Designing a minibinder against sensory rhodopsin transducer

The chemical problem at this site on the bacterial sensory rhodopsin transducer is how to grip a surface made largely of loops. Glycines and alanines offer exposed backbone but little side chain to hold, and the larger hydrophobic groups are scattered among them. All structures and binding changes here come from computation, with nothing measured at the bench.

The target sequence: MAGKKNWYFADGYLPEKVDNGLMEAHEALMFFNPSGLAVQVELSVFFSDRAPFKGIIIDVPAERVISIRLDNPADLGGALIPPLTQYALQVSASAPIVCQFGRVDTTQQALAYYVGVGYCED

The starting binder, a helical protein of 88 residues: NKEERKEFAEKVLKAADEAAKTSDTPSVMATKFFKKLGEELDPEDKKAFIEFVEKFNEKYQKFQGEEIETNEEVLKIIEEALEELLNQ

Predicted starting complex, target first:
Amino acid sequence: MAGKKNWYFADGYLPEKVDNGLMEAHEALMFFNPSGLAVQVELSVFFSDRAPFKGIIIDVPAERVISIRLDNPADLGGALIPPLTQYALQVSASAPIVCQFGRVDTTQQALAYYVGVGYCED
Amino acid sequence: NKEERKEFAEKVLKAADEAAKTSDTPSVMATKFFKKLGEELDPEDKKAFIEFVEKFNEKYQKFQGEEIETNEEVLKIIEEALEELLNQ
């Protein structure tokens, strides 16, 4: 059975958006469901300086990958993650799933790309 | 301006009504509401949307430790956030 039911990503730090760039700086969380059954995910956002935002529901269809933008409240059930604010993500899935975190930082001369594997468990 | 805020408010209320009718739980309702609202936004709605989202977060996060149990509680949070936006 591929994947795990619970995932944790501790290193969220959304860069500022760049107005004139061809590629916006952002962070994303990817869900890969290789199974033949749809998986429902509950996502929660934790902060260092404010109460968490819990209860974000994401459906991942069978045999699909989806990506959500952590800088887009419409993708996050209304959760607002401000730039330059530390946050962490907790994923609780209805069945095993594969998750990965990514950051593209285009706010500096050199493009920085970061992929977080996260911690996972059943 | 006031007319643009009223047009945004109509989109909010429409999305909230549709989400409440099609959602079994408060978490599903909130998620569907924001997805539907996001699909209806014009570029001119961007400022109002961010301000609305800020007010929604303040209220929604306040209740996380006490578990939101009904769609009506989510609707109340949406309506309160919208009222604050319109009174600004």
């Amino acid at each position: 059975m591929a994947g795990k039911k619970n995932w944790y990503f501790a290193d969220g730090y959304l860069p500022e958006k760049v107005d004139n760039g061809l590629m916006e700086a952002h962070e994303a969380l990817m869900f890969f469901n290789p199974s033949g059954l749809a998986v429902q995910v509950e996502l929660s956002v934790f902060f260092s300086d404010r109460a968490p935002f819990k209860g974000i529901i994401i459906d991942v269809p069978a045999e699909r990958v989806i990506s959500i933008r952590l800088d887009n409240p419409a993708d996050l059930g209304g959760a607002l993650i401000p730039p330059l604010t530390q946050y962490a993500l907790q994923v609780s899935a209805s069945a095993p799933i594969v998750c990965q975190f990514g950051r593209v930082d285009t706010t500096q001369q050199a493009l920085a790309y970061y992929v977080g594997v996260g911690y996972c468990e059943d | 301006n006031k007319e643009e805020r009223k047009e945004f408010a109509e989109k909010v209320l429409k999305a909230a009504d549709e989400a409440a009718k099609t959602s079994d739980t408060p978490s599903v309702m909130a998620t569907k509401f924001f997805k539907k609202l996001g699909e209806e936004l014009d570029p001119e709605d961007k400022k109002a949307f961010i301000e609305f989202v800020e007010k929604f977060n303040e209220k929604y996060q306040k209740f996380q430790g006490e578990e939101i149990e009904t769609n009506e509680e989510v609707l109340k949070i949406i309506e309160e956030a919208l009222e604050e936006l319109l009174n600004q």

At the outset, the binder's second helix lies against target Gly55, Ile57, Gly77 and Gly78, while its third covers target Phe53, Pro73 and Leu80. Each mutant is built on the best design so far, which I call the baseline.

Adding V28E/A30S/V53A/E66K to the binder should make binding tighter. Ser30 hydrogen-bonds to the backbone of target Gly77, which alanine only grazed. The smaller Ala53 keeps target Pro73 but releases Leu80, and binder Ile50 now reaches that proline. Glu28 mostly lets go of target Ile57, Lys66 makes no lasting contact, and binder Gln61 and Gln64 lose their backbone bonds. The serine bond may help, though no replacement is isolated. All four enter the baseline.

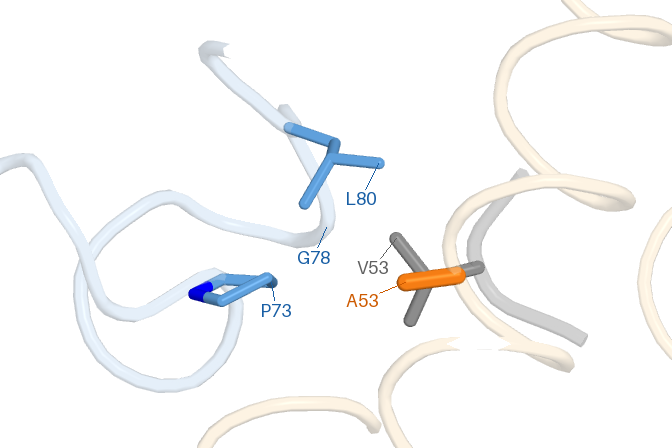
V53A near target Pro73, Gly78 and Leu80, with the old side chain gray, the new one orange and the target blue. Dashes in these pictures mark polar contacts in a single prediction; the text counts only contacts that most of the models share.

Carrying T31Y, the binder is probably weaker than the baseline. Thr31, in the second helix, rests against target Ile57 and hydrogen-bonds to its backbone. Tyrosine touches target Ile57 and Ile58 but loses the bond, suggesting that a short polar side chain suits this strand better than a large ring.

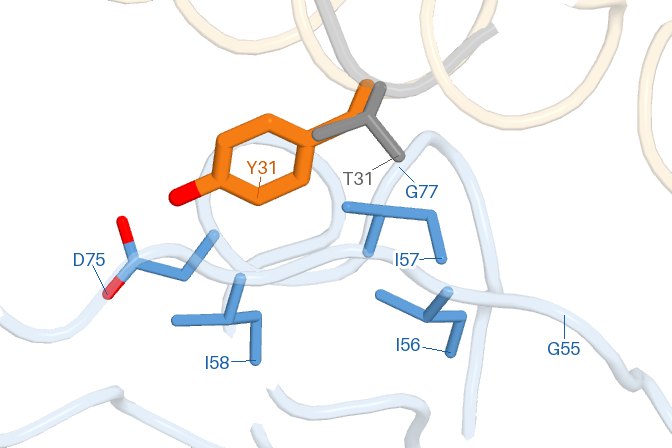
T31Y beside target Gly55, Ile57 and Ile58.

If F34H/Y60M goes ahead, the baseline is predicted to be the better binder by far. His34 leaves target Gly77 and Gly78 for Asp71, Pro73 and Leu80, and the binder docks differently. Met60 still touches target Phe53 but lacks the tyrosine's bond to the backbone of target Lys54. Either change could be responsible.

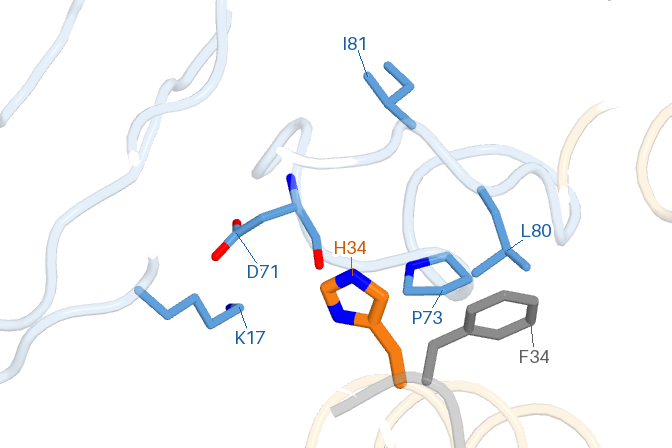
F34H near target Asp71, Pro73 and Leu80, with the old binder overlaid on the new pose.

Adding F34W/F56Y/N57D/E67A should make binding much weaker. Trp34 and Tyr56 both keep and extend the old contacts, and Ala67 removes a charge near target Glu42. Asp57 gains a salt bridge to target Arg50 but gives up the asparagine's backbone bonds to target Gly78 and Leu80. Aspartate lacks the amide's hydrogen donor, which makes it a suspect, though an unproven one.

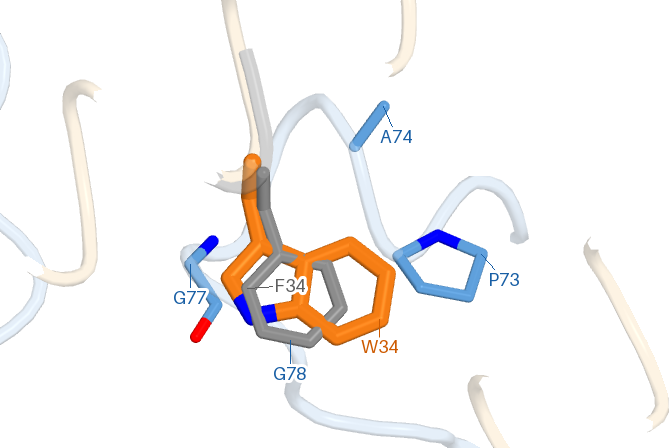
F34W against target Pro73, Ala74, Gly77 and Gly78.

With F34L, the binder is probably far weaker than the baseline, and it cannot be placed reliably on the target. Phe34 lies over target Gly77 and Gly78. Glycines let a flat ring approach the backbone closely, and a branched leucine presumably cannot reproduce that fit.

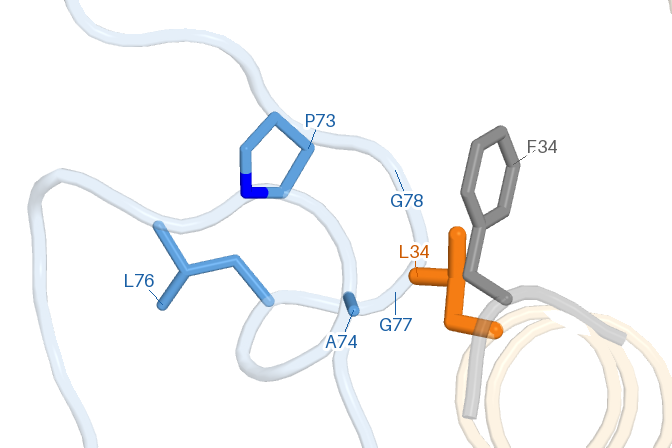
F34L overlaid on the baseline pose, near target Gly77 and Gly78.

If T31D/E67N goes ahead, the baseline should win by a wide margin. No dependable complex emerges. Asn67 removes the charge near target Glu42, but Asp31 puts a carboxylate where threonine met target Ile57. Burying that charge could be costly.

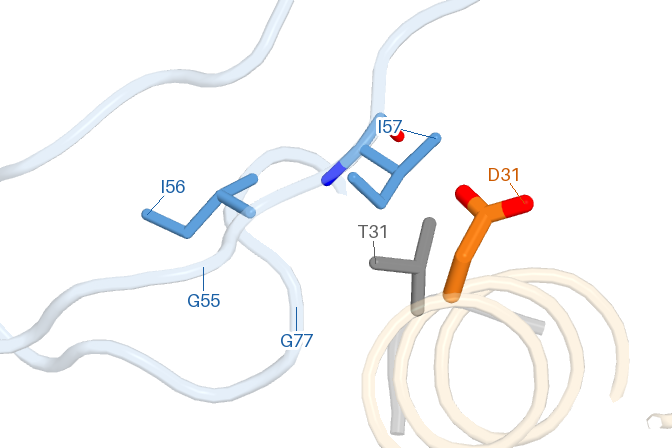
T31D overlaid on the baseline pose, near target Gly55 and Ile57.

Adding E28D/K35V/I50T/E67H should weaken binding greatly, and it leaves the docking uncertain. Binder Ile50 supplied hydrophobic contact with target Pro73, which threonine may do less well. Glu28 and Lys35 only brushed target Ile57 and Ala74, and Glu67 sat near target Glu42. These contacts do not identify a culprit.

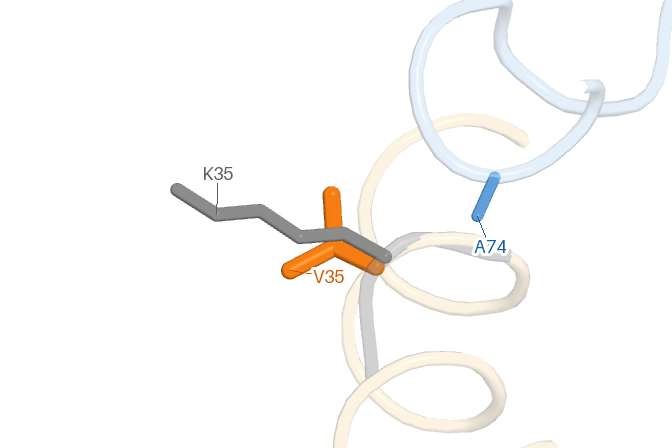
K35V overlaid on the baseline pose, beside target Ala74.

Carrying F56L, the binder is probably much weaker, with no trustworthy placement. Binder Phe56, in the third helix, meets target Phe53. Leucine is still hydrophobic, so the ring's size or shape seems to matter, either for that contact or for the binder's own packing.

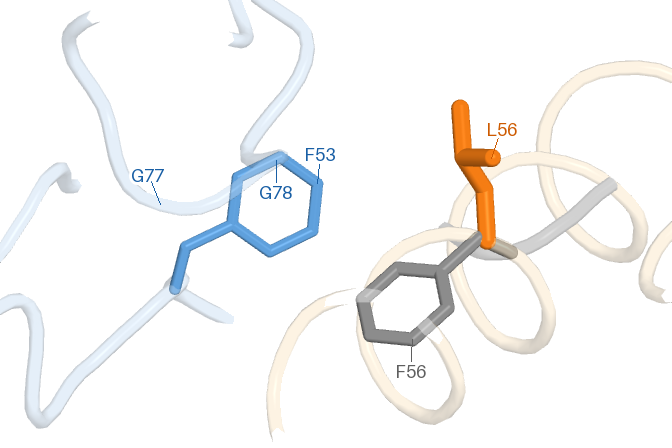
F56L near target Phe53, Gly77 and Gly78.

If S30E/E67I goes ahead, expect the baseline to bind far better. The mutant's position is unresolved. Glutamate cannot donate a hydrogen bond as Ser30 can to the backbone of target Gly77, and nearby carbonyls may repel it. Ile67, which removes the charge near target Glu42, could also contribute.

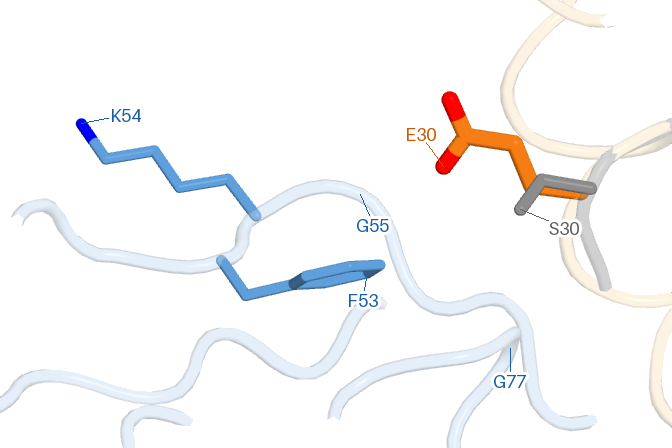
S30E overlaid on the baseline pose, near target Lys54, Gly55 and Gly77.

Adding F34Y should make binding much weaker. The ring leaves the target's glycines for Asp71, Pro73 and Leu80, and Tyr34 bonds to the backbone of target Ile81. As the binder shifts, its Phe56 loses target Phe53 and its Tyr60 loses the bond to target Lys54. The added hydroxyl apparently favors a different seat at the expense of other contacts.

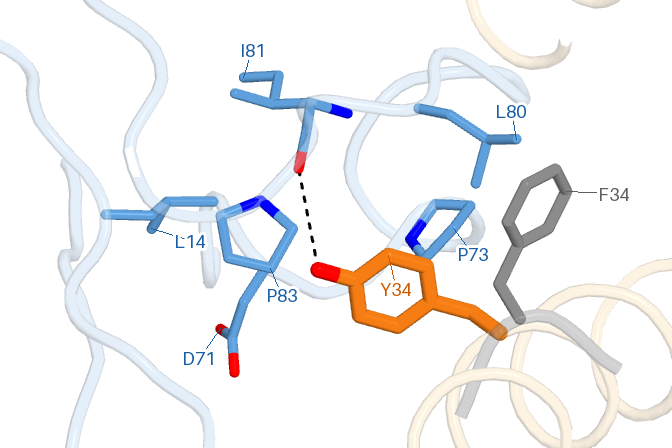
F34Y near target Asp71, Pro73, Leu80 and Ile81, with the old binder overlaid on the new pose.

Carrying E54K/Q61R, the binder is probably far weaker, and no convincing complex forms in the prediction. Binder Glu54 lay against target Leu80, and Gln61 skimmed target Arg50. Both replacements add positive charge, so repulsion from that arginine is plausible.

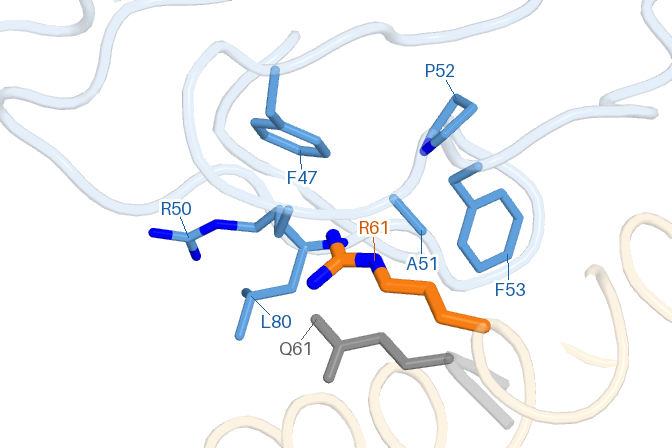
Q61R overlaid on the baseline pose, near target Arg50, Ala51 and Phe53.

If S27L/F34I/Q61R/G65Y goes ahead, the baseline should remain much the stronger. The docking is again unreliable. Leu27 cannot make the serine's bond to the backbone of target Gly55, and Ile34 removes the ring over the glycines. Arg61 and Tyr65 add bulk by the target's Arg50 to Lys54 loop. Any of these might hurt.

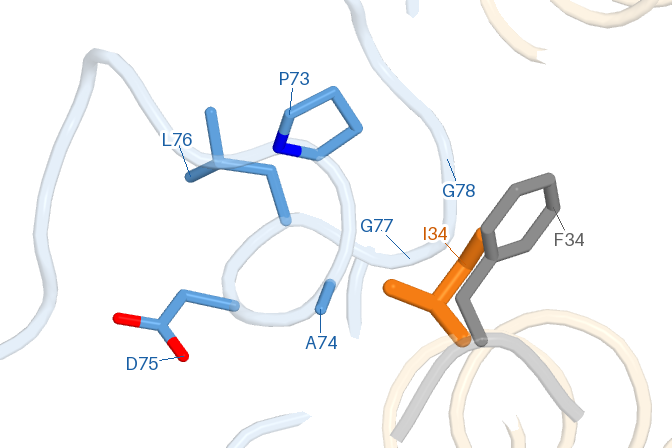
F34I overlaid on the baseline pose, near target Pro73, Gly77 and Gly78.

Adding F34D should weaken binding sharply, with no credible placement. A small charged group replaces the ring over target Gly77 and Gly78, probably losing surface contact while being costly to strip of water.

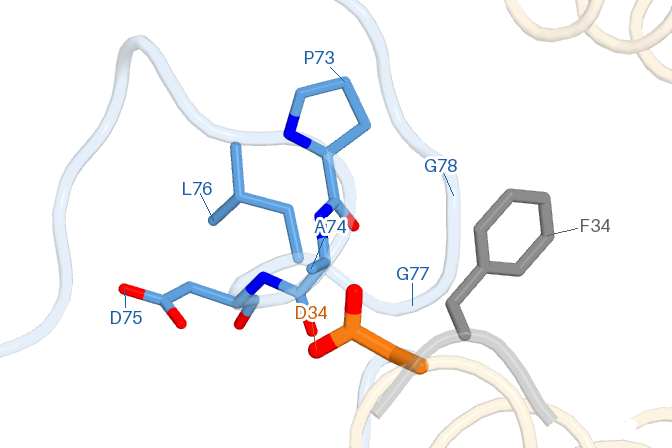
F34D overlaid on the baseline pose, near target Gly77 and Gly78.

Carrying D24P, the binder is probably stronger than the baseline. Neither residue makes lasting target contact from this loop before the second helix. Elsewhere, binder Glu28 settles against target Ile57, Gln61 regains its bond to the backbone of target Ala51, and Glu67 touches target Lys54. Proline may stiffen the loop and so help position the helix. It joins the baseline.

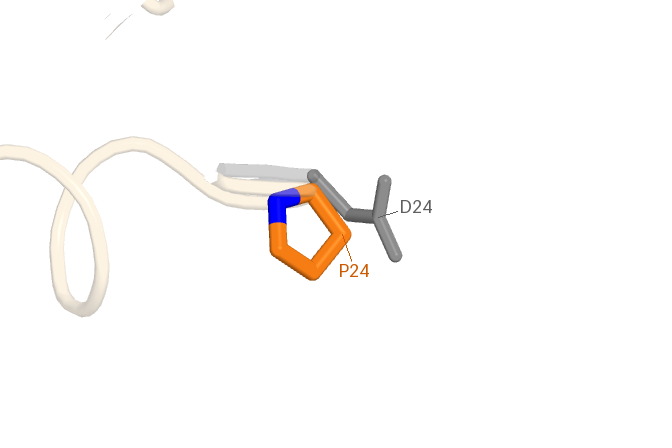
D24P, with no target residue close enough to draw.

If S30R/E79N goes ahead, the baseline is predicted to be outperformed. Where serine bonded only to target Gly77, Arg30 reaches the backbone of target Lys54, Gly55 and Gly77 and lies against Phe53. Its long, donor-rich side chain seems well suited to bridging these loops, even though binder Ser27 loses its bond to Gly55 and Glu67 loses its contacts. Asn79 makes no lasting target contact, so arginine is the likelier cause, but both are carried forward.

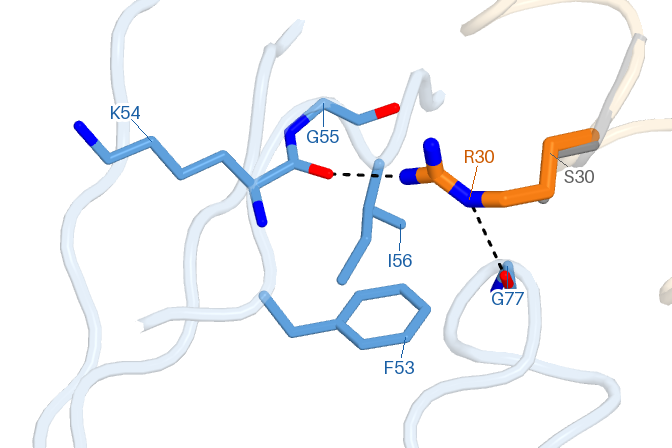
S30R among target Phe53, Lys54, Gly55 and Gly77.

Adding T31I/K35L/F49Y/E54L should make binding much weaker. Ile31 keeps touching target Ile57 but loses the backbone bond, while binder Ser27 comes away and Glu28 loses a bond it has acquired to target Gln40. Tyr49 gains bonds to target Asn72 and Ala74, and the leucines keep their predecessors' contacts. A loosened grip along the Ile57 strand would agree with T31Y, though the cause is not isolated.

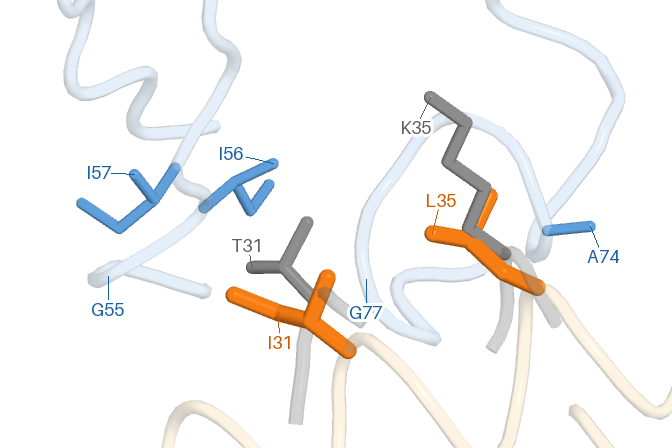
T31I and K35L near target Ile57, Ala74 and Gly77.

Carrying E28Q/R30K/F49Y/Y60Q, the binder is probably weaker than the baseline. Lys30 keeps target Phe53 and the bond to Lys54, but drops those to Gly55 and Gly77. Gln28 loses the bond to target Gln40, and Gln60 the one to target Lys54. Tyr49 gains a bond to the backbone of target Ala74, which apparently does not compensate.

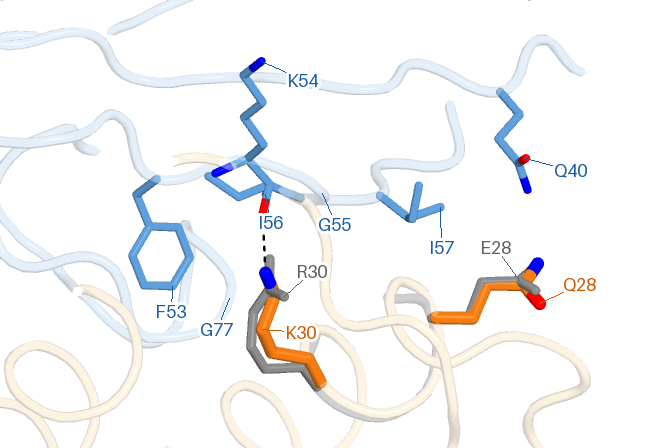
R30K and E28Q near target Gln40, Phe53, Lys54, Gly55 and Gly77.

If F34W goes ahead, the baseline should be roughly matched. Tryptophan covers target Gly77 and Gly78 and extends to Pro73 and Ala74, while binder Ile50 loses Pro73, perhaps an even trade. This suggests that the other replacements drove the predicted loss in F34W/F56Y/N57D/E67A, although the baseline differed then. Phe34 stays.

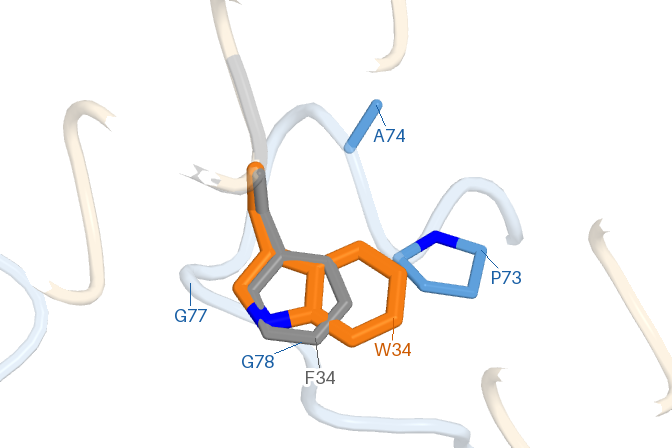
F34W over target Pro73, Ala74, Gly77 and Gly78.

The best design overall carries D24P/V28E/S30R-equivalent changes from the accepted mutants; written against the starting sequence, the full set is D24P/V28E/A30R/V53A/E66K/E79N. It is predicted to bind far better than the start, with a confidently modelled interface.

Its sequence: NKEERKEFAEKVLKAADEAAKTSPTPSEMRTKFFKKLGEELDPEDKKAFIEFAEKFNEKYQKFQGKEIETNEEVLKIINEALEELLNQ

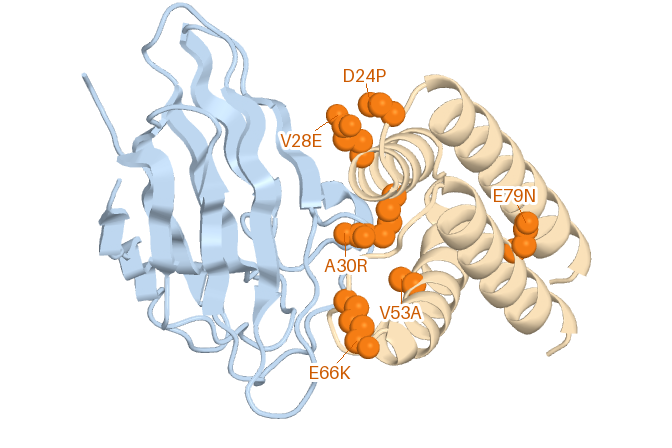
The final complex, with the target pale blue, the binder pale orange and side chains that differ from the start as orange spheres.

For this target, the predictions favor a flat ring at binder position 34 over target Gly77 and Gly78: phenylalanine or tryptophan, but not tyrosine, leucine or aspartate. They also favor keeping binder Phe56, and hydrophobic cover for target Pro73 from binder Phe49, Ile50 and Ala53.

Much of the remaining interface is hydrogen bonding to exposed target backbone. The favored design uses Arg30 for target Lys54, Gly55 and Gly77, Thr31 for target Ile57, and Asn57 for target Gly78 and Leu80. Binder Tyr60 and Gln61 bond to target Lys54 and Ala51, and Pro24 seems to help indirectly.

The predictions disfavor trading Thr31 for bulk. Less certainly, since these changes came in groups, they disfavor acids at binder positions 30, 31 and 57 and added positive charge near target Arg50.